# Tracing a minibinder interface on a Desulfurobacteriaceae phosphoesterase

The target is a phosphoesterase from Desulfurobacteriaceae: MKIAVVSDSHDNLSKIEEFAKIVNSEDIDLVIHCGDFVSPFSIKLLLSKLKCDFIGVFGNNDGEVAGLLKISGGLLEKTPIYKEIDGKRFAIMHEPFFVDSLSKSADFDYILYGHTHKLDTRVINGCQIINPGELCGYLTGKSTFVILDTFQRFVEVRVL

The starting design is a 64-residue minibinder: GLYLIAEYKETGTKNRIDLDSDVILDYIDPDKLTDDFIYRLEGSERRMTLEEAKELIRQRKANR

The site centres on an exposed target strand running from Arg153 to Val159, with the neighbouring stretch from Leu119 to Gln128. The binder's second strand pairs with it through backbone hydrogen bonds from Lys14 and Arg16. Alongside, the binder's first helix rests Val23, Ile24 and Tyr27 on a largely nonpolar surface, while its Tyr8 and Phe37 meet the target's Val123. Throughout, residues numbered above 100 belong to the target and the rest to the binder.

All structures here are computed, so every effect on binding is a prediction rather than a measurement. Each mutant is compared with the parent, meaning the best design up to that point.

## N15D + R16Q

On the pairing strand, Asn15 hydrogen-bonds to Gln128, while Arg16 pairs with the Val155 backbone and forms a salt bridge with Glu156. Predicted affinity falls sharply, and no reliable complex emerges. Removing a positive charge and adding a negative one near Glu156 is plausibly unfavourable, though the replacements cannot be judged separately.

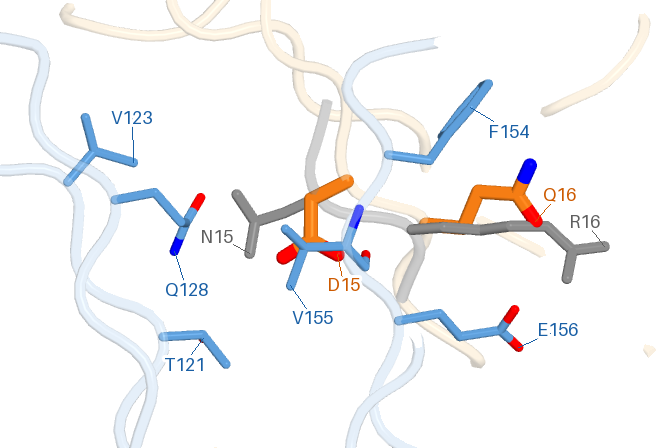
N15D + R16Q laid onto the parent's pose near Gln128, Val155 and Glu156, with old side chains gray, new ones orange and target residues blue. These views use one predicted model apiece and draw its polar contacts as dashes; the text goes by what most predictions agree on, which may be fewer bonds.

## T13Y

Thr13, in the loop before the pairing strand, only grazes Gln128 and Arg153. The tyrosine mutant is far less likely to bind, by the model, and has no dependable placement. A large, rigid ring may not fit where the loop approaches the target.

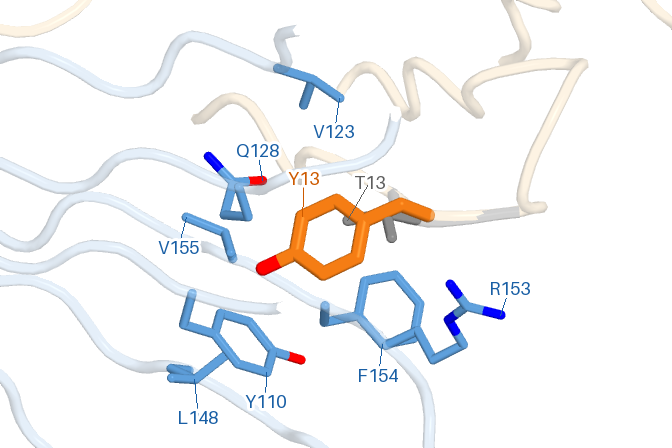
T13Y with the target's Val123, Gln128 and Arg153.

## T11H + I24V

Loop residue Thr11 lies against Gly126 and has a backbone hydrogen bond to Arg153; Ile24, on the helix, contacts Val157 and Val159. Predicted affinity rises, and this mutant becomes the parent.

His11 keeps the Arg153 bond and Val24 keeps Val157, though the Gly126 and Val159 contacts lapse. Elsewhere, Asn15 gains a hydrogen bond to Thr121 and Tyr27 reaches Asp120. The binder may be seated a little better, but neither replacement can take the credit alone.

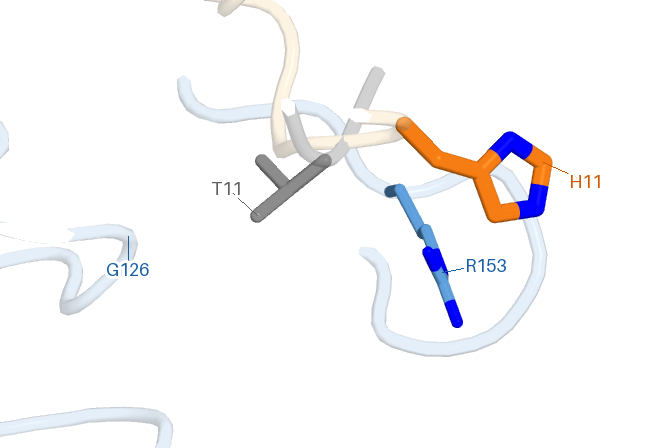
T11H beside the target's Gly126 and Arg153.

## T13I

In this parent, Thr13 rests against Gln128. Isoleucine outperforms it in silico and is carried forward. Ile13 contacts Val123, Gly126 and Arg153, although Tyr8 loses a hydrogen bond that the parent makes to the Gly126 backbone. Isoleucine keeps threonine's branching but is longer and wholly nonpolar, which probably lets it reach and cover Val123.

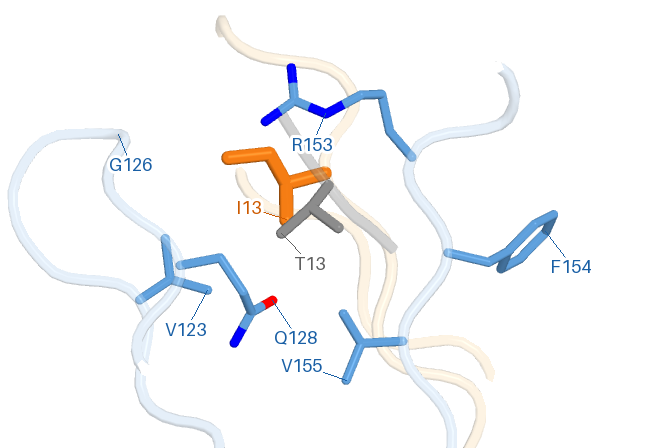
T13I among the target's Val123, Gly126, Gln128 and Arg153.

## N15H

Asn15 now hydrogen-bonds to both Thr121 and Gln128. With histidine, predicted affinity increases, giving a new parent.

His15 keeps the Gln128 bond and lies against Thr121 and Val155. His11 shows its backbone bond to Arg153 again, while Ile13 leaves Gly126. The imidazole seems to suit this mixed surface by offering both a flat packing face and a polar nitrogen.

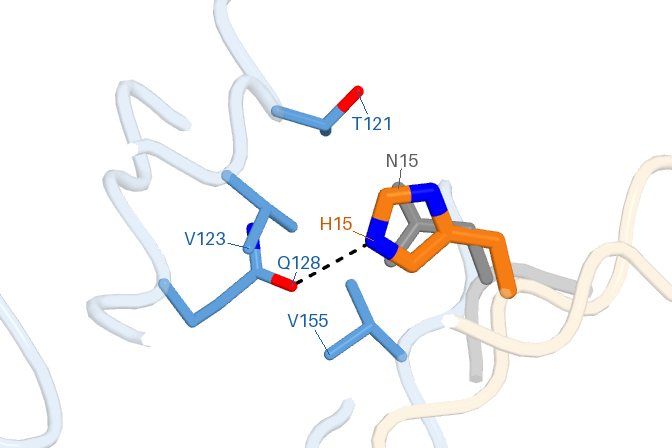
N15H with the target's Thr121, Val123, Gln128 and Val155.

## R16F

Arg16 pairs with the Val155 backbone and holds its charged side chain against Glu156. The phenylalanine mutant underperforms badly in silico, yielding no trustworthy complex. Phenylalanine is comfortable in strands, so the likelier problem is that Glu156 faces a hydrophobic ring instead of a countercharge.

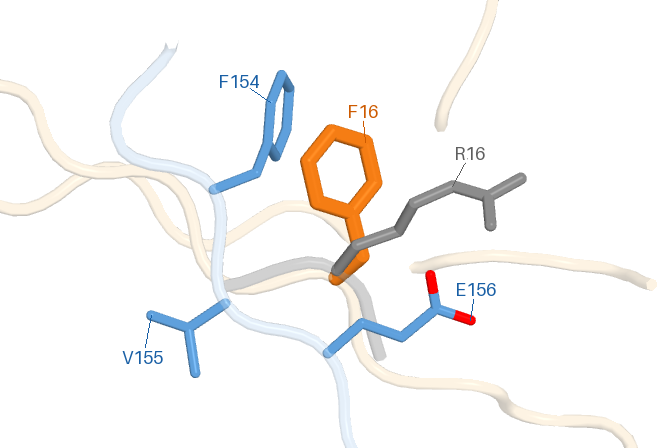
R16F laid onto the parent's pose near Phe154, Val155 and Glu156.

## Y8F + K14E

Tyr8, on the first strand, contacts Val123 and Gly126 and, in the current parent, hydrogen-bonds to the Gly126 backbone. Lys14 pairs with Arg153 and Val155, lies on Phe154 and hydrogen-bonds to the Gln152 backbone. Predicted affinity drops steeply, and the binder's position becomes uncertain. The pair removes a hydroxyl and reverses a charge, and this mutant alone cannot say which matters.

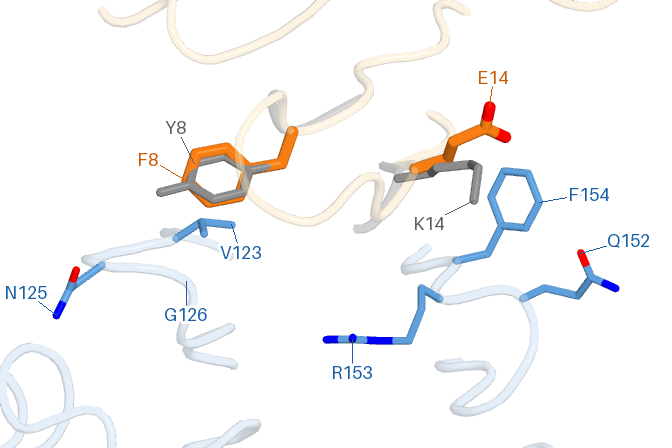
Y8F + K14E laid onto the parent's pose near Val123, Gly126, Gln152 and Phe154.

## V23E

Val23, on the helix, sits against Lys142 and Val159. By the model, glutamate makes binding much less likely.

Glu23 still touches Val159 but forms no salt bridge with Lys142. Val24 loses Val157, and Tyr27 loses its hydrogen bonds to Thr121. A carboxylate on this nonpolar patch appears to unseat the helix well beyond the replaced residue.

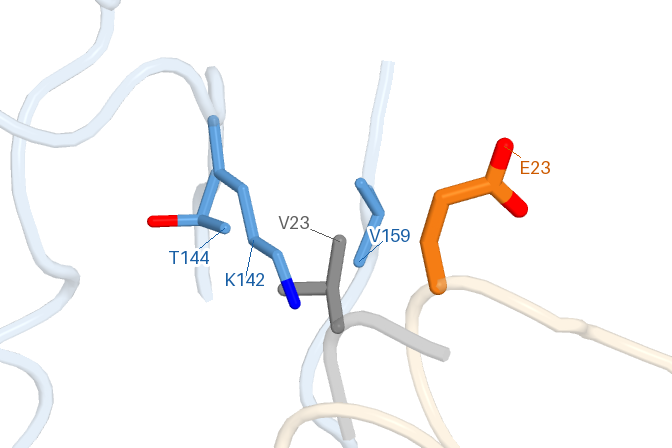
V23E with the target's Lys142, Thr144 and Val159.

## R16P

Arg16 engages Val155 through its backbone and Glu156 through its side chain. Proline brings a large fall in predicted affinity, with no credible docked arrangement. It has neither a charge nor an amide hydrogen, so it probably compromises the salt bridge and the strand pairing together.

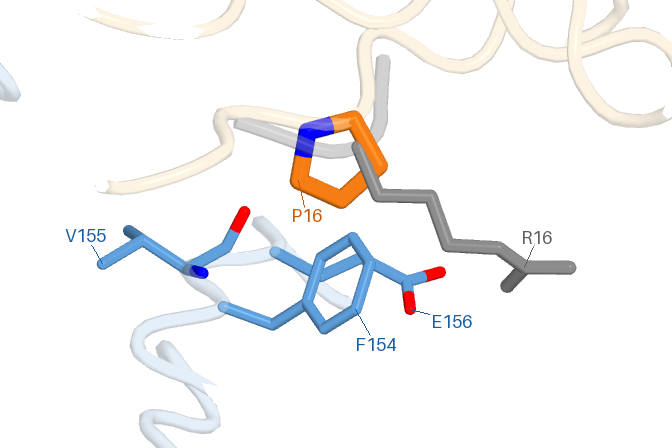
R16P laid onto the parent's pose beside Val155 and Glu156.

## I13Q

Ile13 packs against Val123 in the parent. Predicted affinity decreases greatly with glutamine. Gln13 lies against Gln128 and Arg153 instead, and Lys14 loses its bond to the Gln152 backbone. The polar amide seems to give up a hydrophobic contact without finding a hydrogen bond in return.

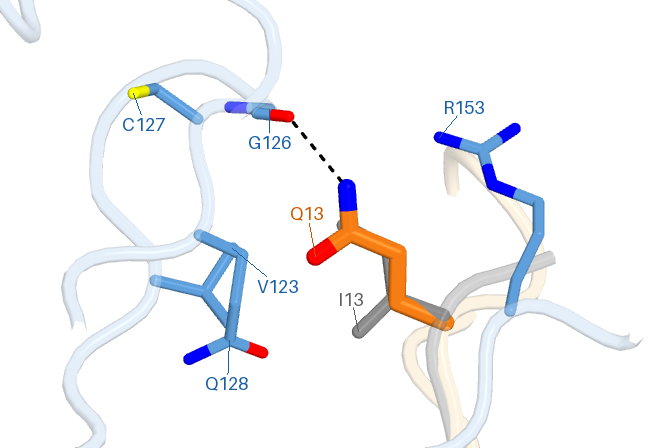
I13Q near the target's Val123, Gln128 and Arg153.

## K14E

Besides its strand pairing, Lys14 covers Phe154 and reaches the Gln152 backbone. Glutamate alone underperforms severely in silico, and the complex cannot be placed with confidence.

A carboxylate cannot donate a hydrogen bond to a backbone carbonyl, and it may be repelled by nearby Glu156. This replacement would suffice to explain the result of Y8F + K14E, leaving the effect of Y8F unknown.

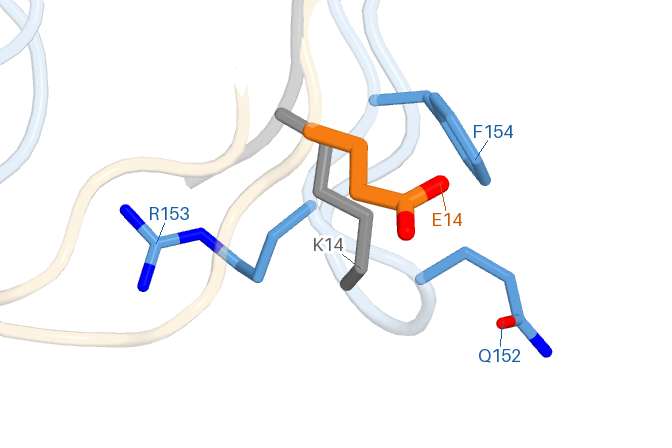
K14E laid onto the parent's pose near Gln152, Arg153 and Phe154.

## K14M

Lys14 presents a hydrocarbon stem to Phe154 and an amino group toward Gln152. With methionine, predicted affinity falls, though less than with glutamate. Met14 preserves the strand pairing and the Phe154 contact but loses the Gln152 bond. The stem thus appears to do part of the job, with the charged tip adding to it.

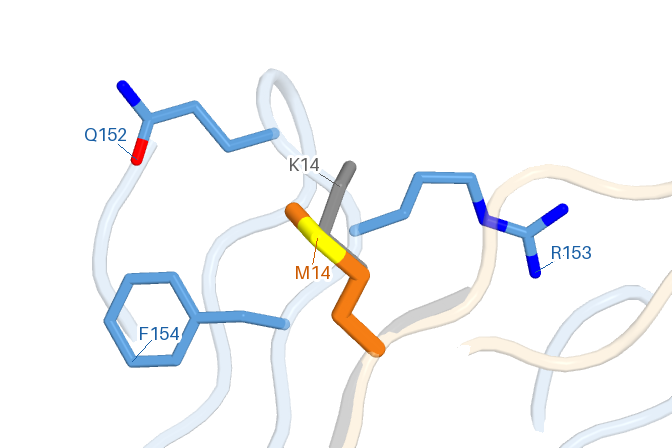
K14M with the target's Gln152, Arg153 and Phe154.

## Y27L

From the helix, Tyr27 lies on Leu119 and hydrogen-bonds to both the side chain and backbone of Thr121. The leucine mutant is much less likely to bind, by the model. Leu27 retains Leu119 but has no hydroxyl for Thr121, and Phe37 comes away from Val123. Hydrophobic contact alone seems insufficient to anchor this part of the helix.

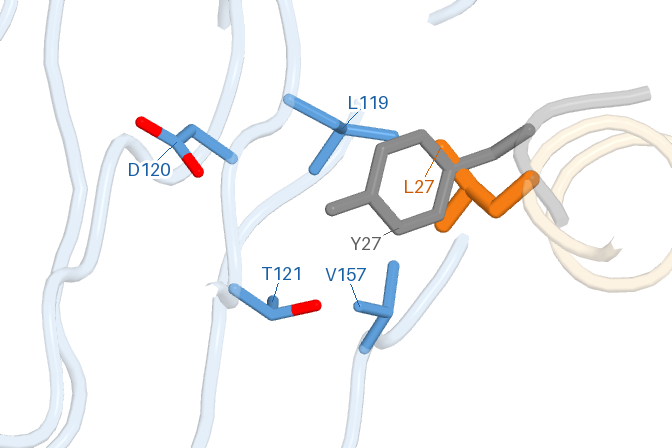
Y27L with the target's Leu119, Asp120, Thr121 and Val157.

## Y8E + V23Q

Tyr8 covers Val123 and bonds to Gly126, while Val23 contacts Lys142 and Val159. Predicted affinity decreases sharply.

Glu8 hardly reaches Val123, Gln23 keeps only Val159, and Val24 loses Val157. Both replacements put polar groups on nonpolar surface. Their shares are unresolved, although the changes along the helix resemble those seen with V23E.

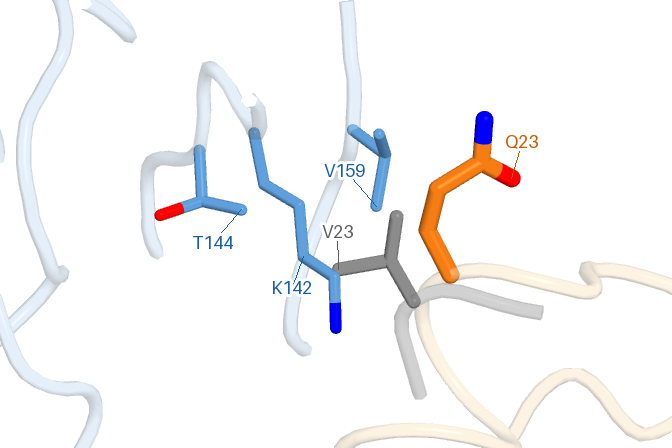
V23Q with the target's Lys142, Thr144 and Val159.

## I13V + H15F

Ile13 contacts Val123, and His15 lies on Thr121 and Val155 while bonding to Gln128. This mutant underperforms in silico by a wide margin.

Val13 shifts to Gln128, and Phe15 contacts Thr121, Val123 and Val155 but cannot make histidine's hydrogen bond. Arg16 gains Phe154, while Phe37 loses Val123. The added packing may not repay the lost polar contact, though either replacement could contribute.

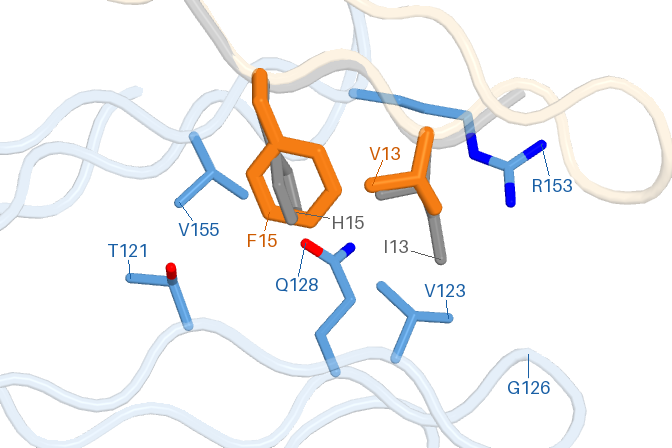
I13V + H15F among the target's Thr121, Val123, Gln128 and Val155.

## H15V + V23P

His15 spans Thr121, Gln128 and Val155, and Val23 sets the helix against Lys142 and Val159. Binding becomes far less likely, by the model, and no convincing complex forms. Valine lacks the imidazole's reach and polarity, and proline may distort the helix; either could be responsible.

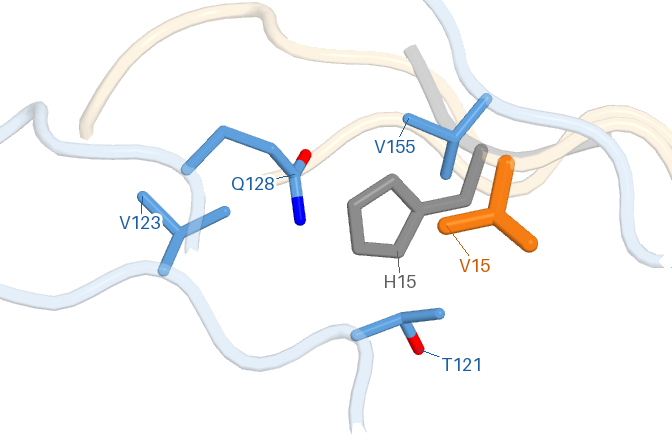
H15V with the target's Thr121, Gln128 and Val155.

## V24P

Val24 is the helix's contact with Val157. Predicted affinity falls a long way with proline. Pro24 only brushes Val157, and Phe37 loses Val123. The ring folds back onto the backbone, so it probably reaches the target poorly and may also alter the helix's geometry.

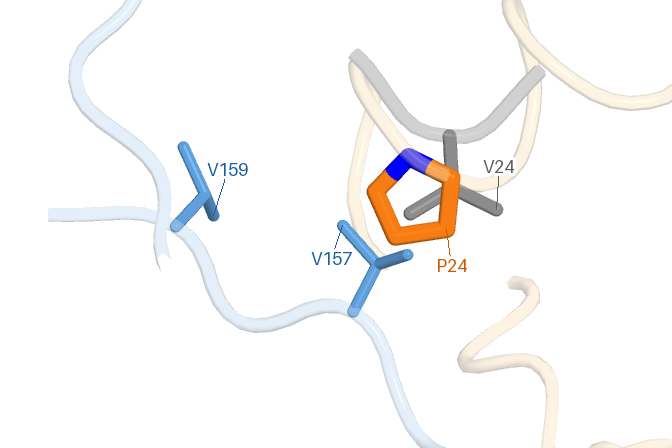
V24P beside the target's Val157 and Val159.

## R16L + V24K

Arg16 pairs with Val155 and makes the Glu156 salt bridge, while Val24 rests on Val157. The mutant heavily underperforms in silico, with no reliable binding mode. It puts a hydrophobe opposite a charge and a charge opposite a hydrophobe. Both are plausible liabilities, and their effects are not separated here.

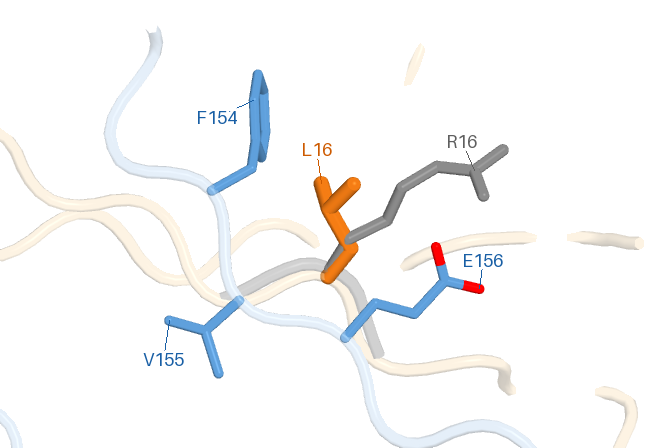
R16L laid onto the parent's pose near Phe154, Val155 and Glu156.

## I13V

Ile13 reaches from the loop to Val123. Shortening it to valine decreases predicted affinity, and the parent is retained.

Val13 contacts Val155 instead, His11 leaves Gly126, and Lys14 loses its Gln152 bond. Isoleucine's extra carbon probably helps position the loop. The decline is milder than with I13V + H15F, suggesting that H15F carries its own cost in that pair.

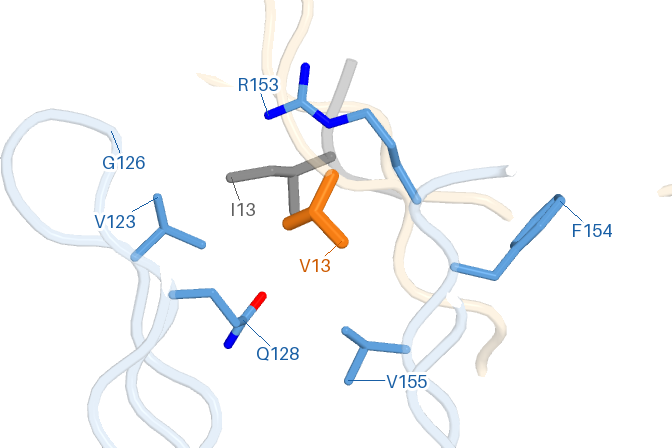
I13V among the target's Val123, Gly126, Gln128 and Val155.

## The resulting design

The best design combines T11H + T13I + N15H + I24V: GLYLIAEYKEHGIKHRIDLDSDVVLDYIDPDKLTDDFIYRLEGSERRMTLEEAKELIRQRKANR

Its predicted affinity is far above that of the starting design, and its interface is modelled with confidence.

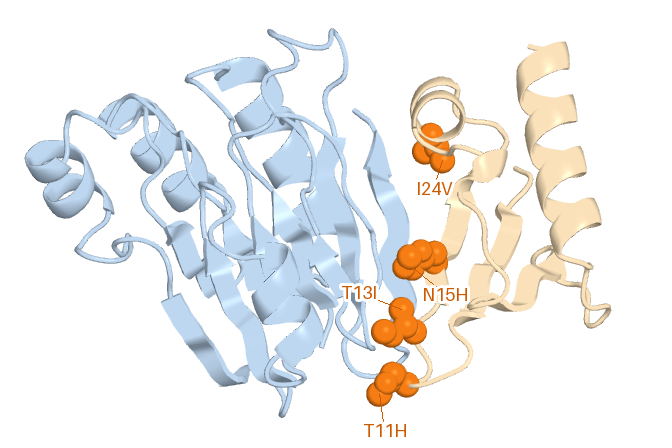
The whole final complex, with the target pale blue, the binder pale orange and side chains that differ from the start as orange spheres.

## What this target wants from a binder

The predictions favor a binder strand that pairs with the target's Arg153 and Val155 and carries long, positive side chains at positions 14 and 16. Lys14 covers Phe154 and reaches the Gln152 backbone, while Arg16 complements Glu156. Between them, histidine at 15 supplies both packing and a hydrogen bond to Gln128.

Around the target's Val123, the favored arrangement is hydrophobic, with the binder's Tyr8, Ile13 and Phe37 all in contact. Position 13 is selective: isoleucine is preferred to the smaller threonine and valine, the polar glutamine and the bulky tyrosine. On the helix, compact nonpolar residues at 23 and 24 suit Val159 and Val157, and tyrosine at 27 both covers Leu119 and bonds to Thr121. His11 and Val24 are supported only as a pair, and Phe37 is never varied.

The models argue against an acidic residue at 14 or 23, losing the arginine at 16, proline at 16 or 24, and trading the hydrogen-bonding rings at 15 and 27 for purely hydrophobic side chains.